Biochemist: The target is a DUF4926 domain-containing protein from Alphaproteobacteria: MTERPVNEGERTATDAEGQMLREWDGVVLVRALKATAPGNCDAPPDEIPAGTRATAITLLDPERGLFDLECYLDAAGETYAFAHGVGADVRVVERIEDKKAVEI

The starting binder is a nanobody, numbered sequentially rather than by an antibody scheme: EVQLVESGGGLVQPGRSLTLSCAASGFTVSNYIMGWYRQAPGKQRELVAAITPRGTYYADSVKGRFTISRDNAKNSIYLQMNSLRPEDTALYYCARFPGGGFFGPGVWGQGTQVTVSS

The predicted pose of the binder on its target:
């Protein structure tokens, strides 16, 4: 990914590998994070483990680079919970605009 | 069992509006990332807008003109398209993302054609 200047209207941070982290990026947790809300899971785990796939939904605090993360608790991604994380807690693996249709 | 059915497409003049609808069955839309994709002739499908339990996403080309919404009682999503332009001409698809959208969509409707022409 190519670095570009951040302007005042952009909502970004830097991930654990130095990549730009944006709202709606697909990420993988590089460390365990405390669950902050259950999502559609009645009893989410106390900690969501490293390696969990997530979406960086909303930049909650631009000064801290803190994101609300929608974390997927099963391989199908049908069960989810939420955590808060900063860029150093994640690695960007996919941009939302790169989500292409699977060829039919 | 799982099915998505789009409607609301048509032929309109530039500057006009259309509302697309997508009725879902076999699952609850509020539990998934849902999206609208479009495919113009000779191009790949592209994500136009998406909605999750907590947020909405818009491609830059439609931001400020299009609005995605969800009606949980009708188990449906919508795309309000304002200020339509010829470049918005495409087949529009409703889609459900597997696993909150981490990978591309796994369930699609058959699409509804939008043609913007004078």
């Amino acid at each position: 990914m190519t670095e570009r200047p951040v302007n005042e209207g952009e909502r970004t941070a830097t991930d654990a590998e130095g990549q730009m982290l944006r709202e709606w990026d697909g990420v993988v947790l590089v460390r365990a994070l405390k669950a902050t809300a259950p999502g559609n899971c009645d009893a989410p785990p106390d900690e969501i483990p490293a390696g969990t796939r997530a979406t960086a939904i909303t930049l909650l605090d631009p000064e801290r680079g803190l994101f609300d993360l929608e974390c997927y608790l099963d391989a199908a991604g049908e069960t989810y919970a939420f955590a808060h994380g900063v860029g150093a807690d994640v690695r960007v693996v996919e941009r939302i605009e790169d989500k292409k249709a699977v060829e039919i | 069992e799982v099915q998505l059915v789009e409607s609301g497409g048509g032929l309109v003049q530039p500057g006009r509006s259309l509302t697309l609808s997508c009725a879902a069955s076999g699952f609850t839309v509020s539990n998934y990332i849902m999206g609208w994709y479009r495919q113009a002739p000779g191009k790949q499908r592209e994500l136009v807008a998406a909605i999750t339990p907590r947020g909405t996403y818009y491609a830059d080309s439609v931001k400020g003109r299009f609005t995605i919404s969800r009606d949980n009682a009708k188990n449906s999503i919508y795309l309000q398209m304002n200020s339509l332009r010829p470049e918005d001409t495409a087949l529009y698809y409703c889609a459900r993302f597997p696993g909150g959208g981490f990978f591309g969509p796994g369930v699609w409707g058959q699409g509804t054609q939008v043609t913007v022409s004078s």

How does it sit?

Structural biologist: All structures and outcomes here are computed, so the rankings reflect predictions, not measured affinities. In CDR2, T52 and Y57 rest against target W24, P53 meets target Y80, and R54 pairs with target D68. CDR1 touches target E78, while CDR3 and framework Y37 gather around target K99.

Biochemist: What does F102Y do in CDR3?

Structural biologist: F102 lies against target G26, V27, R53 and V93, with a backbone hydrogen bond to K99. The variant ranks about level, so phenylalanine stays. Tyrosine contacts target V28, R53 and V93 without that bond, apparently an even trade.

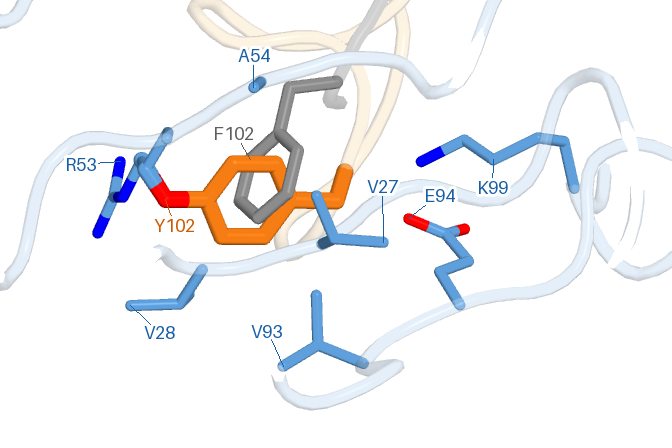
F102Y, with the old side chain gray, the new one orange, and target residues including V28, R53 and V93 blue. Only one of the repeated predictions is pictured each time, with dashes for its possible hydrogen bonds; a bond that most other predictions lack is treated as absent in the text.

Biochemist: And R54W in CDR2?

Structural biologist: R54 forms a salt bridge with target D68 and leans on F82. Predicted affinity falls, and arginine stays. The model cannot place this variant reliably, but losing the charge pair is a plausible cause.

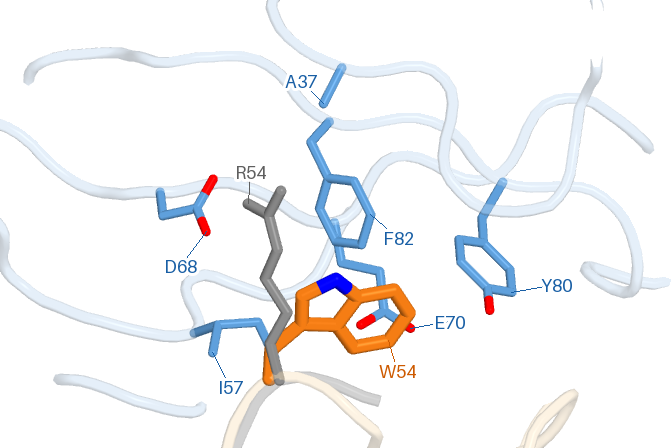
R54W laid onto the earlier design's pose, near target D68 and F82.

Biochemist: What about I33L in CDR1?

Structural biologist: I33 grazes target W24, T55, E70 and Y72. The ranking hardly moves, so the mutation is dropped. Leucine only brushes target W24, suggesting that a similar hydrocarbon adds little.

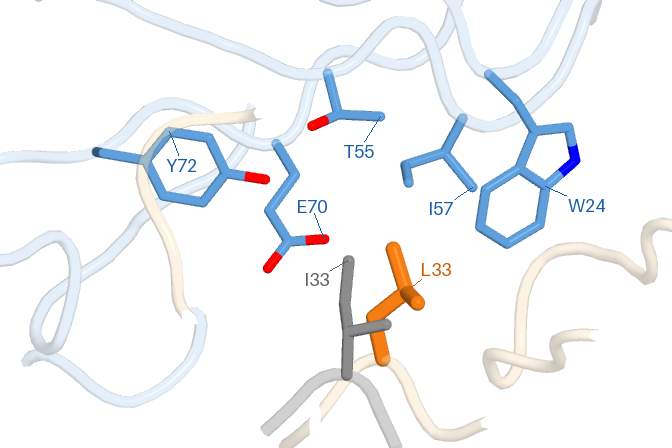
I33L beside target W24, T55, E70 and Y72.

Biochemist: How does F97W fare in CDR3?

Structural biologist: F97 rests against target K99. Predicted affinity is essentially unchanged, and the start remains the running best. Tryptophan keeps that contact. Binder R45 gains target I104 while binder F102 loses its backbone bond, changes that may cancel.

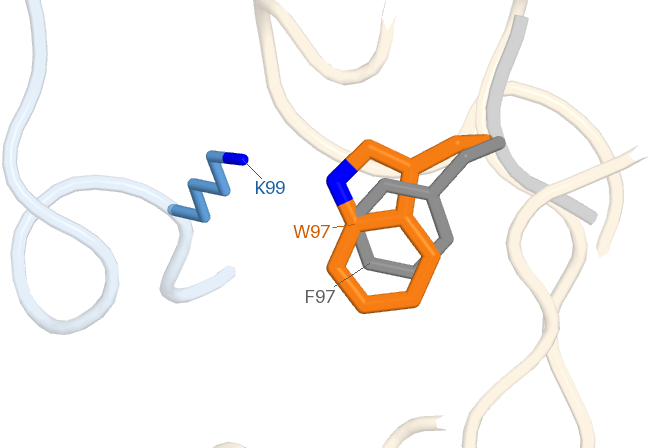
F97W beside target K99.

Biochemist: And G106I, in the same loop?

Structural biologist: G106 has no lasting contact with the target. This variant ranks higher and becomes the running best. Isoleucine reaches target K99, probably covering the hydrocarbon part of the lysine. Binder S30, T56 and G100 gain backbone hydrogen bonds to target Y80, W24 and G77, respectively, although binder G101 and F102 lose some contacts.

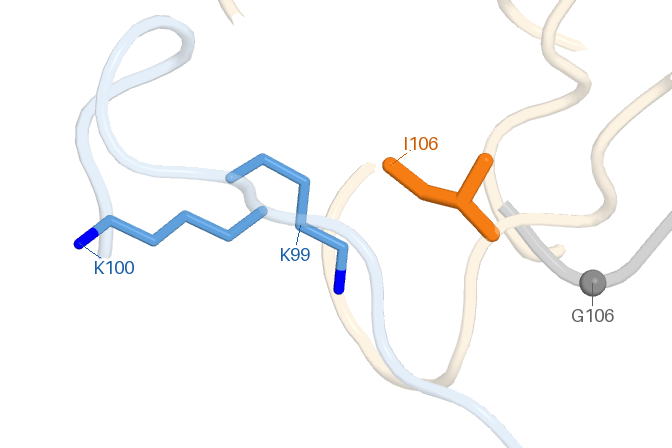
G106I near target K99 and K100.

Biochemist: What happens with G100L?

Structural biologist: Binder G100 bonds backbone to backbone with target G77. The variant underperforms in silico and is set aside. Leucine touches target Y72 and A75 through G77, but the bond disappears, as does binder Y32's packing against target E78. Glycine may permit a backbone shape that leucine resists.

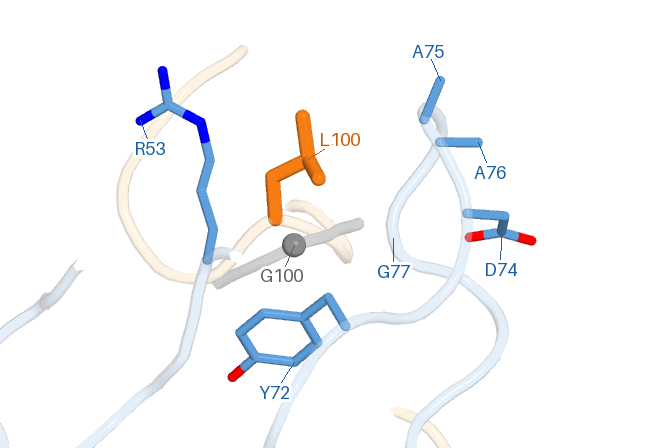
G100L beside target Y72, A75, A76 and G77.

Biochemist: What about I33R together with F102K?

Structural biologist: Binder I33 now contacts target W24, while F102 meets target D25, G26, E94 and I96 and bonds to K99. By the model, this variant is far less likely to bind, so neither mutation stays. No dependable pose emerges. Putting charges where hydrophobic groups packed may be costly, but the two effects cannot be separated.

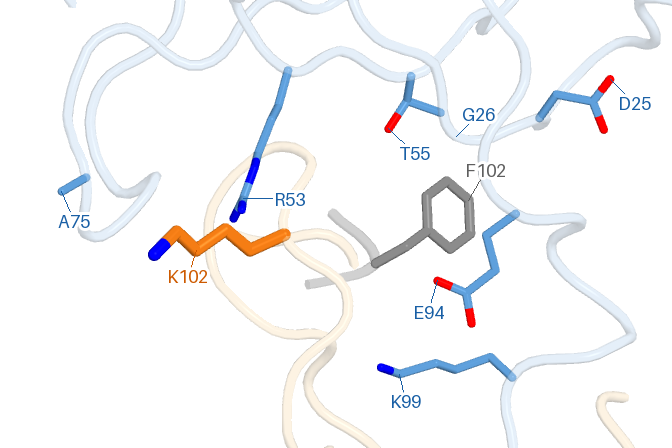
F102K laid onto the earlier design's pose, near target D25, G26 and E94.

Biochemist: And Y57V in CDR2?

Structural biologist: Y57 spans target W24 and I96. The variant ranks lower, so tyrosine stays. Its placement is uncertain, though valine is probably too short to cover both partners.

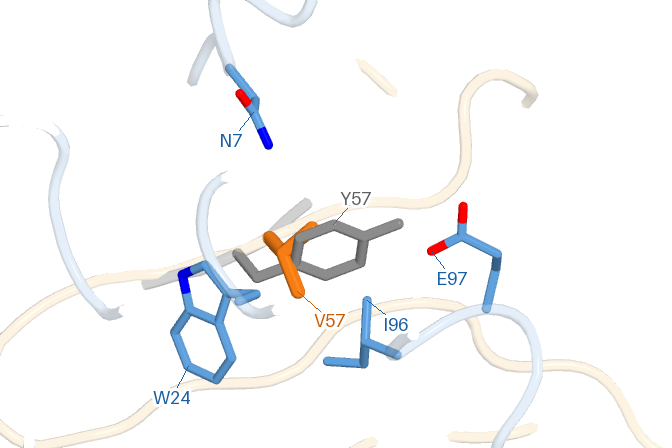
Y57V near target W24 and I96.

Biochemist: What does T52S do?

Structural biologist: Binder T52 touches target W24 and hydrogen-bonds to E70. Predicted affinity rises, and T52S joins G106I in the running best. Serine keeps both interactions. Binder P53 gains target E70 and binder R54 gains target I57, while binder S30 loses its bond. Removing a methyl group may let CDR2 settle closer.

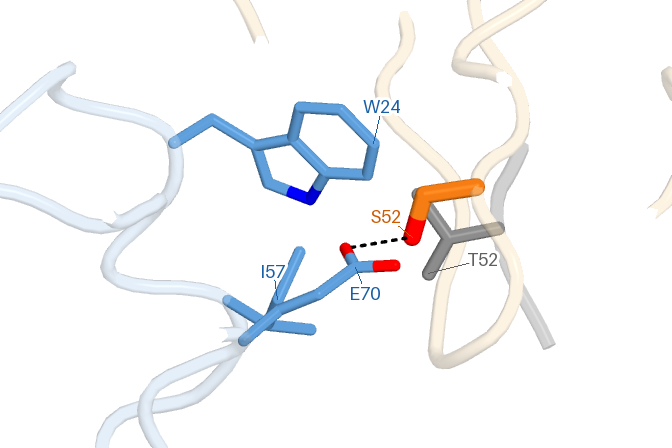
T52S beside target W24, I57 and E70.

Biochemist: How about I33Q with P53A?

Structural biologist: Binder I33 lies against target W24, and P53 against target E70 and Y80. The pair outperforms the running best in silico, and both are carried forward. Glutamine keeps target W24 and adds hydrogen bonds to T55 and Y72, while alanine keeps target Y80. Binder S30 regains its bond, and framework Y37 and Q44 reach target V102 and A101, though some packing against target I57 and I96 goes. The amide plausibly suits those hydroxyl groups, but neither mutation can take sole credit.

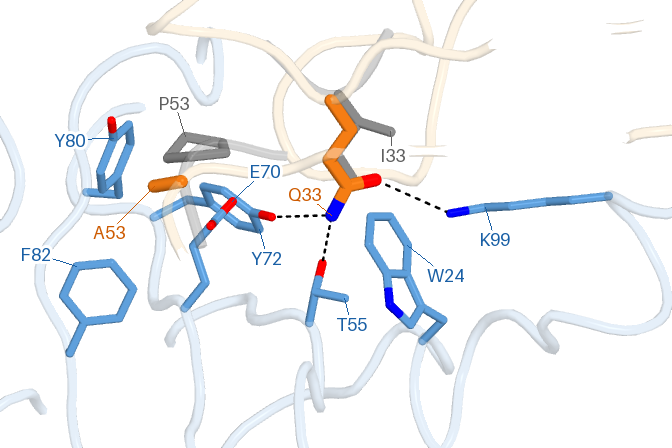
I33Q and P53A with target W24, T55, Y72 and Y80.

Biochemist: And G99I in CDR3?

Structural biologist: G99 only skims target A76 and G77. The model makes this variant less likely to bind, so glycine stays. Isoleucine presses against target Y72 and G77, but binder F102 loses target G26 and E94, suggesting that the bulk displaces the loop.

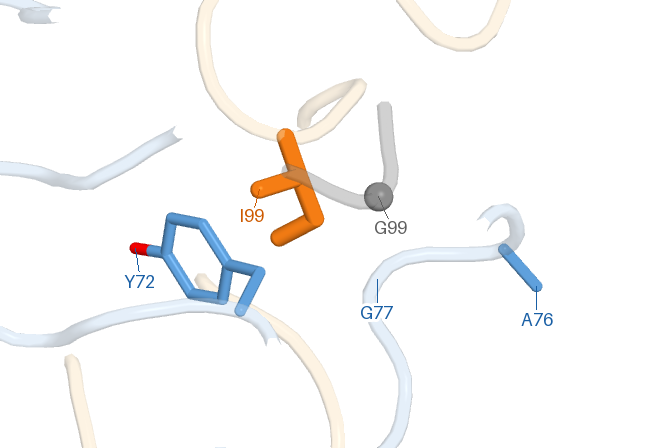
G99I near target Y72, A76 and G77.

Biochemist: What about A53V?

Structural biologist: Binder A53 sits against target Y80. Predicted affinity falls, and alanine is retained. Valine adds target F82, and binder L47 regains target I96, but framework Y37, Q44 and R45 lose contacts with target A101 and V102. The branched side chain may tilt the binder away from that tail.

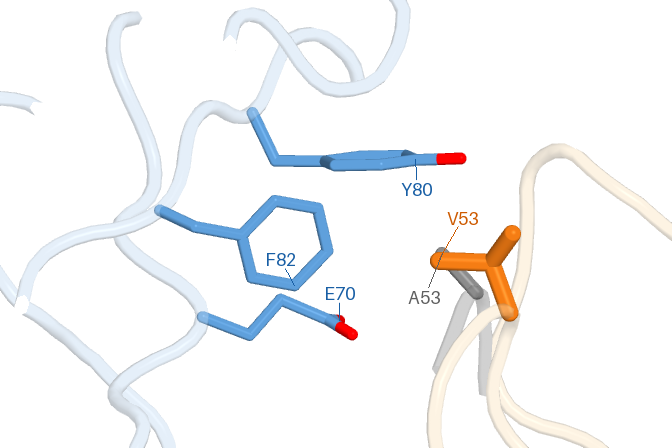
A53V beside target E70, Y80 and F82.

Biochemist: How do I51W and F102Y fare together?

Structural biologist: Binder I51 scarcely reaches target W24, and F102 contacts target G26 and E94. The variant ranks far lower and is discarded. Tryptophan still only grazes target W24, and tyrosine keeps just E94. Despite gains elsewhere, the same framework contacts with the tail vanish. F102Y alone was neutral, which casts suspicion on I51W, but that was in a different background.

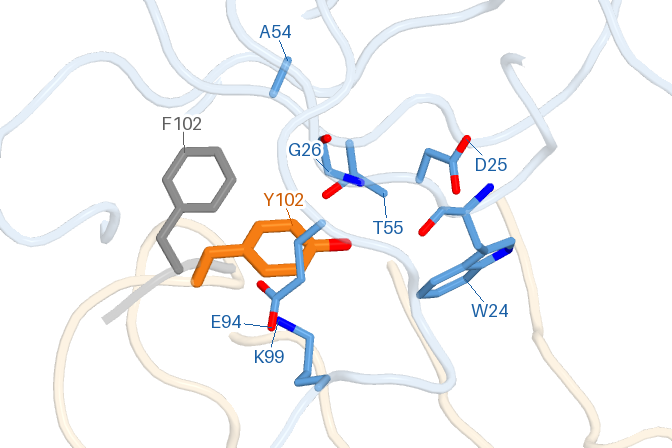
F102Y near target G26, E94 and K99.

Biochemist: And S52V with G100M?

Structural biologist: Binder S52 rests on target W24, while G100 lightly touches target Y72, A76 and G77. Predicted affinity falls sharply, so neither is kept. Valine retains target W24 and methionine meets A75, but binder S30, Q33 and Y37 each lose an interaction. Crowding would fit the earlier results at both positions, though either mutation could dominate.

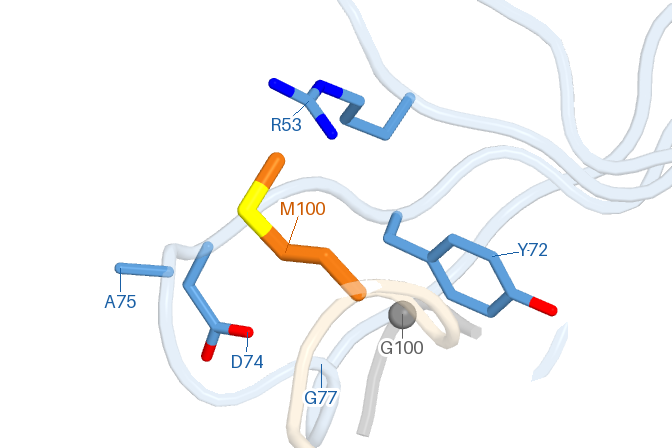
G100M beside target Y72, A75 and G77.

Biochemist: What does R54W do in the current background?

Structural biologist: Binder R54 still pairs with target D68 and contacts F82. The variant underperforms by a wide margin in silico, and arginine stays. Tryptophan keeps target F82 but loses the salt bridge, and several framework contacts with the tail go too. New contacts elsewhere apparently cannot compensate.

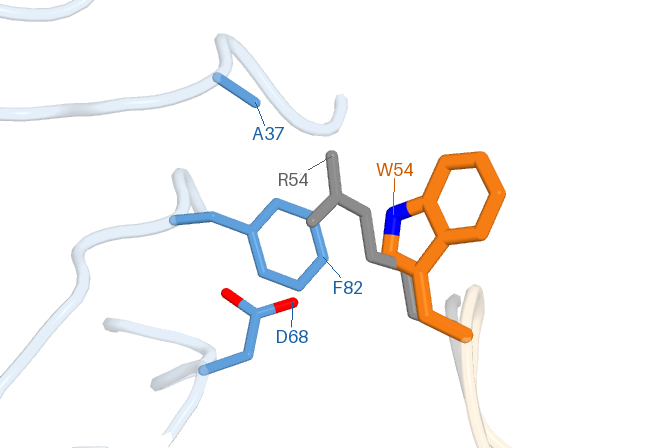
R54W beside target A37, D68 and F82.

Biochemist: And N31S in CDR1?

Structural biologist: N31 hydrogen-bonds to target N40 and touches E78. The variant ranks about the same, leaving the running best unchanged. Serine keeps only target E78, and the contacts do not explain why the lost bond costs so little.

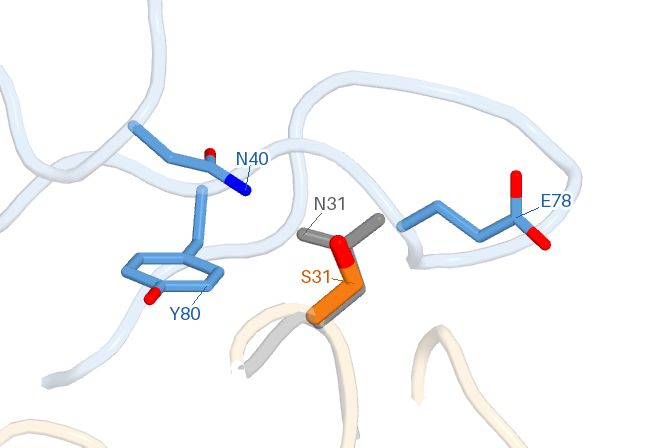
N31S near target N40, E78 and Y80.

Biochemist: Which design ranks highest overall?

Structural biologist: The one carrying I33Q, T52S, P53A and G106I, which ranks far above the start and has a confidently predicted interface: EVQLVESGGGLVQPGRSLTLSCAASGFTVSNYQMGWYRQAPGKQRELVAAISARGTYYADSVKGRFTISRDNAKNSIYLQMNSLRPEDTALYYCARFPGGGFFGPIVWGQGTQVTVSS

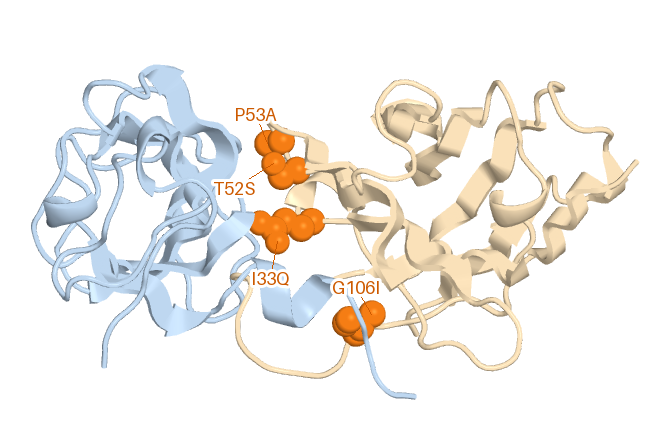
The whole final complex, with the target pale blue, the binder pale orange, and side chains that differ from the start as orange spheres.

Biochemist: What does this target want from a binder?

Structural biologist: The predictions favor surrounding target W24 with a small serine at binder position 52, an aromatic at 57, and a glutamine at 33 that also bonds to target T55 and Y72. That glutamine is supported only in combination with alanine at 53. They also favor arginine at binder 54 for target D68, hydrophobic side chains at 97 and 106 near target K99, and an aromatic at 102.

On the binder, the predictions argue against adding bulk at 52 and 53, replacing glycines 99 and 100 with large residues, or introducing positive charges at 33 and 102 together. Extra local packing tends to rank lower when it costs a salt bridge, a loop's fit, or the framework's hold on target A101 and V102.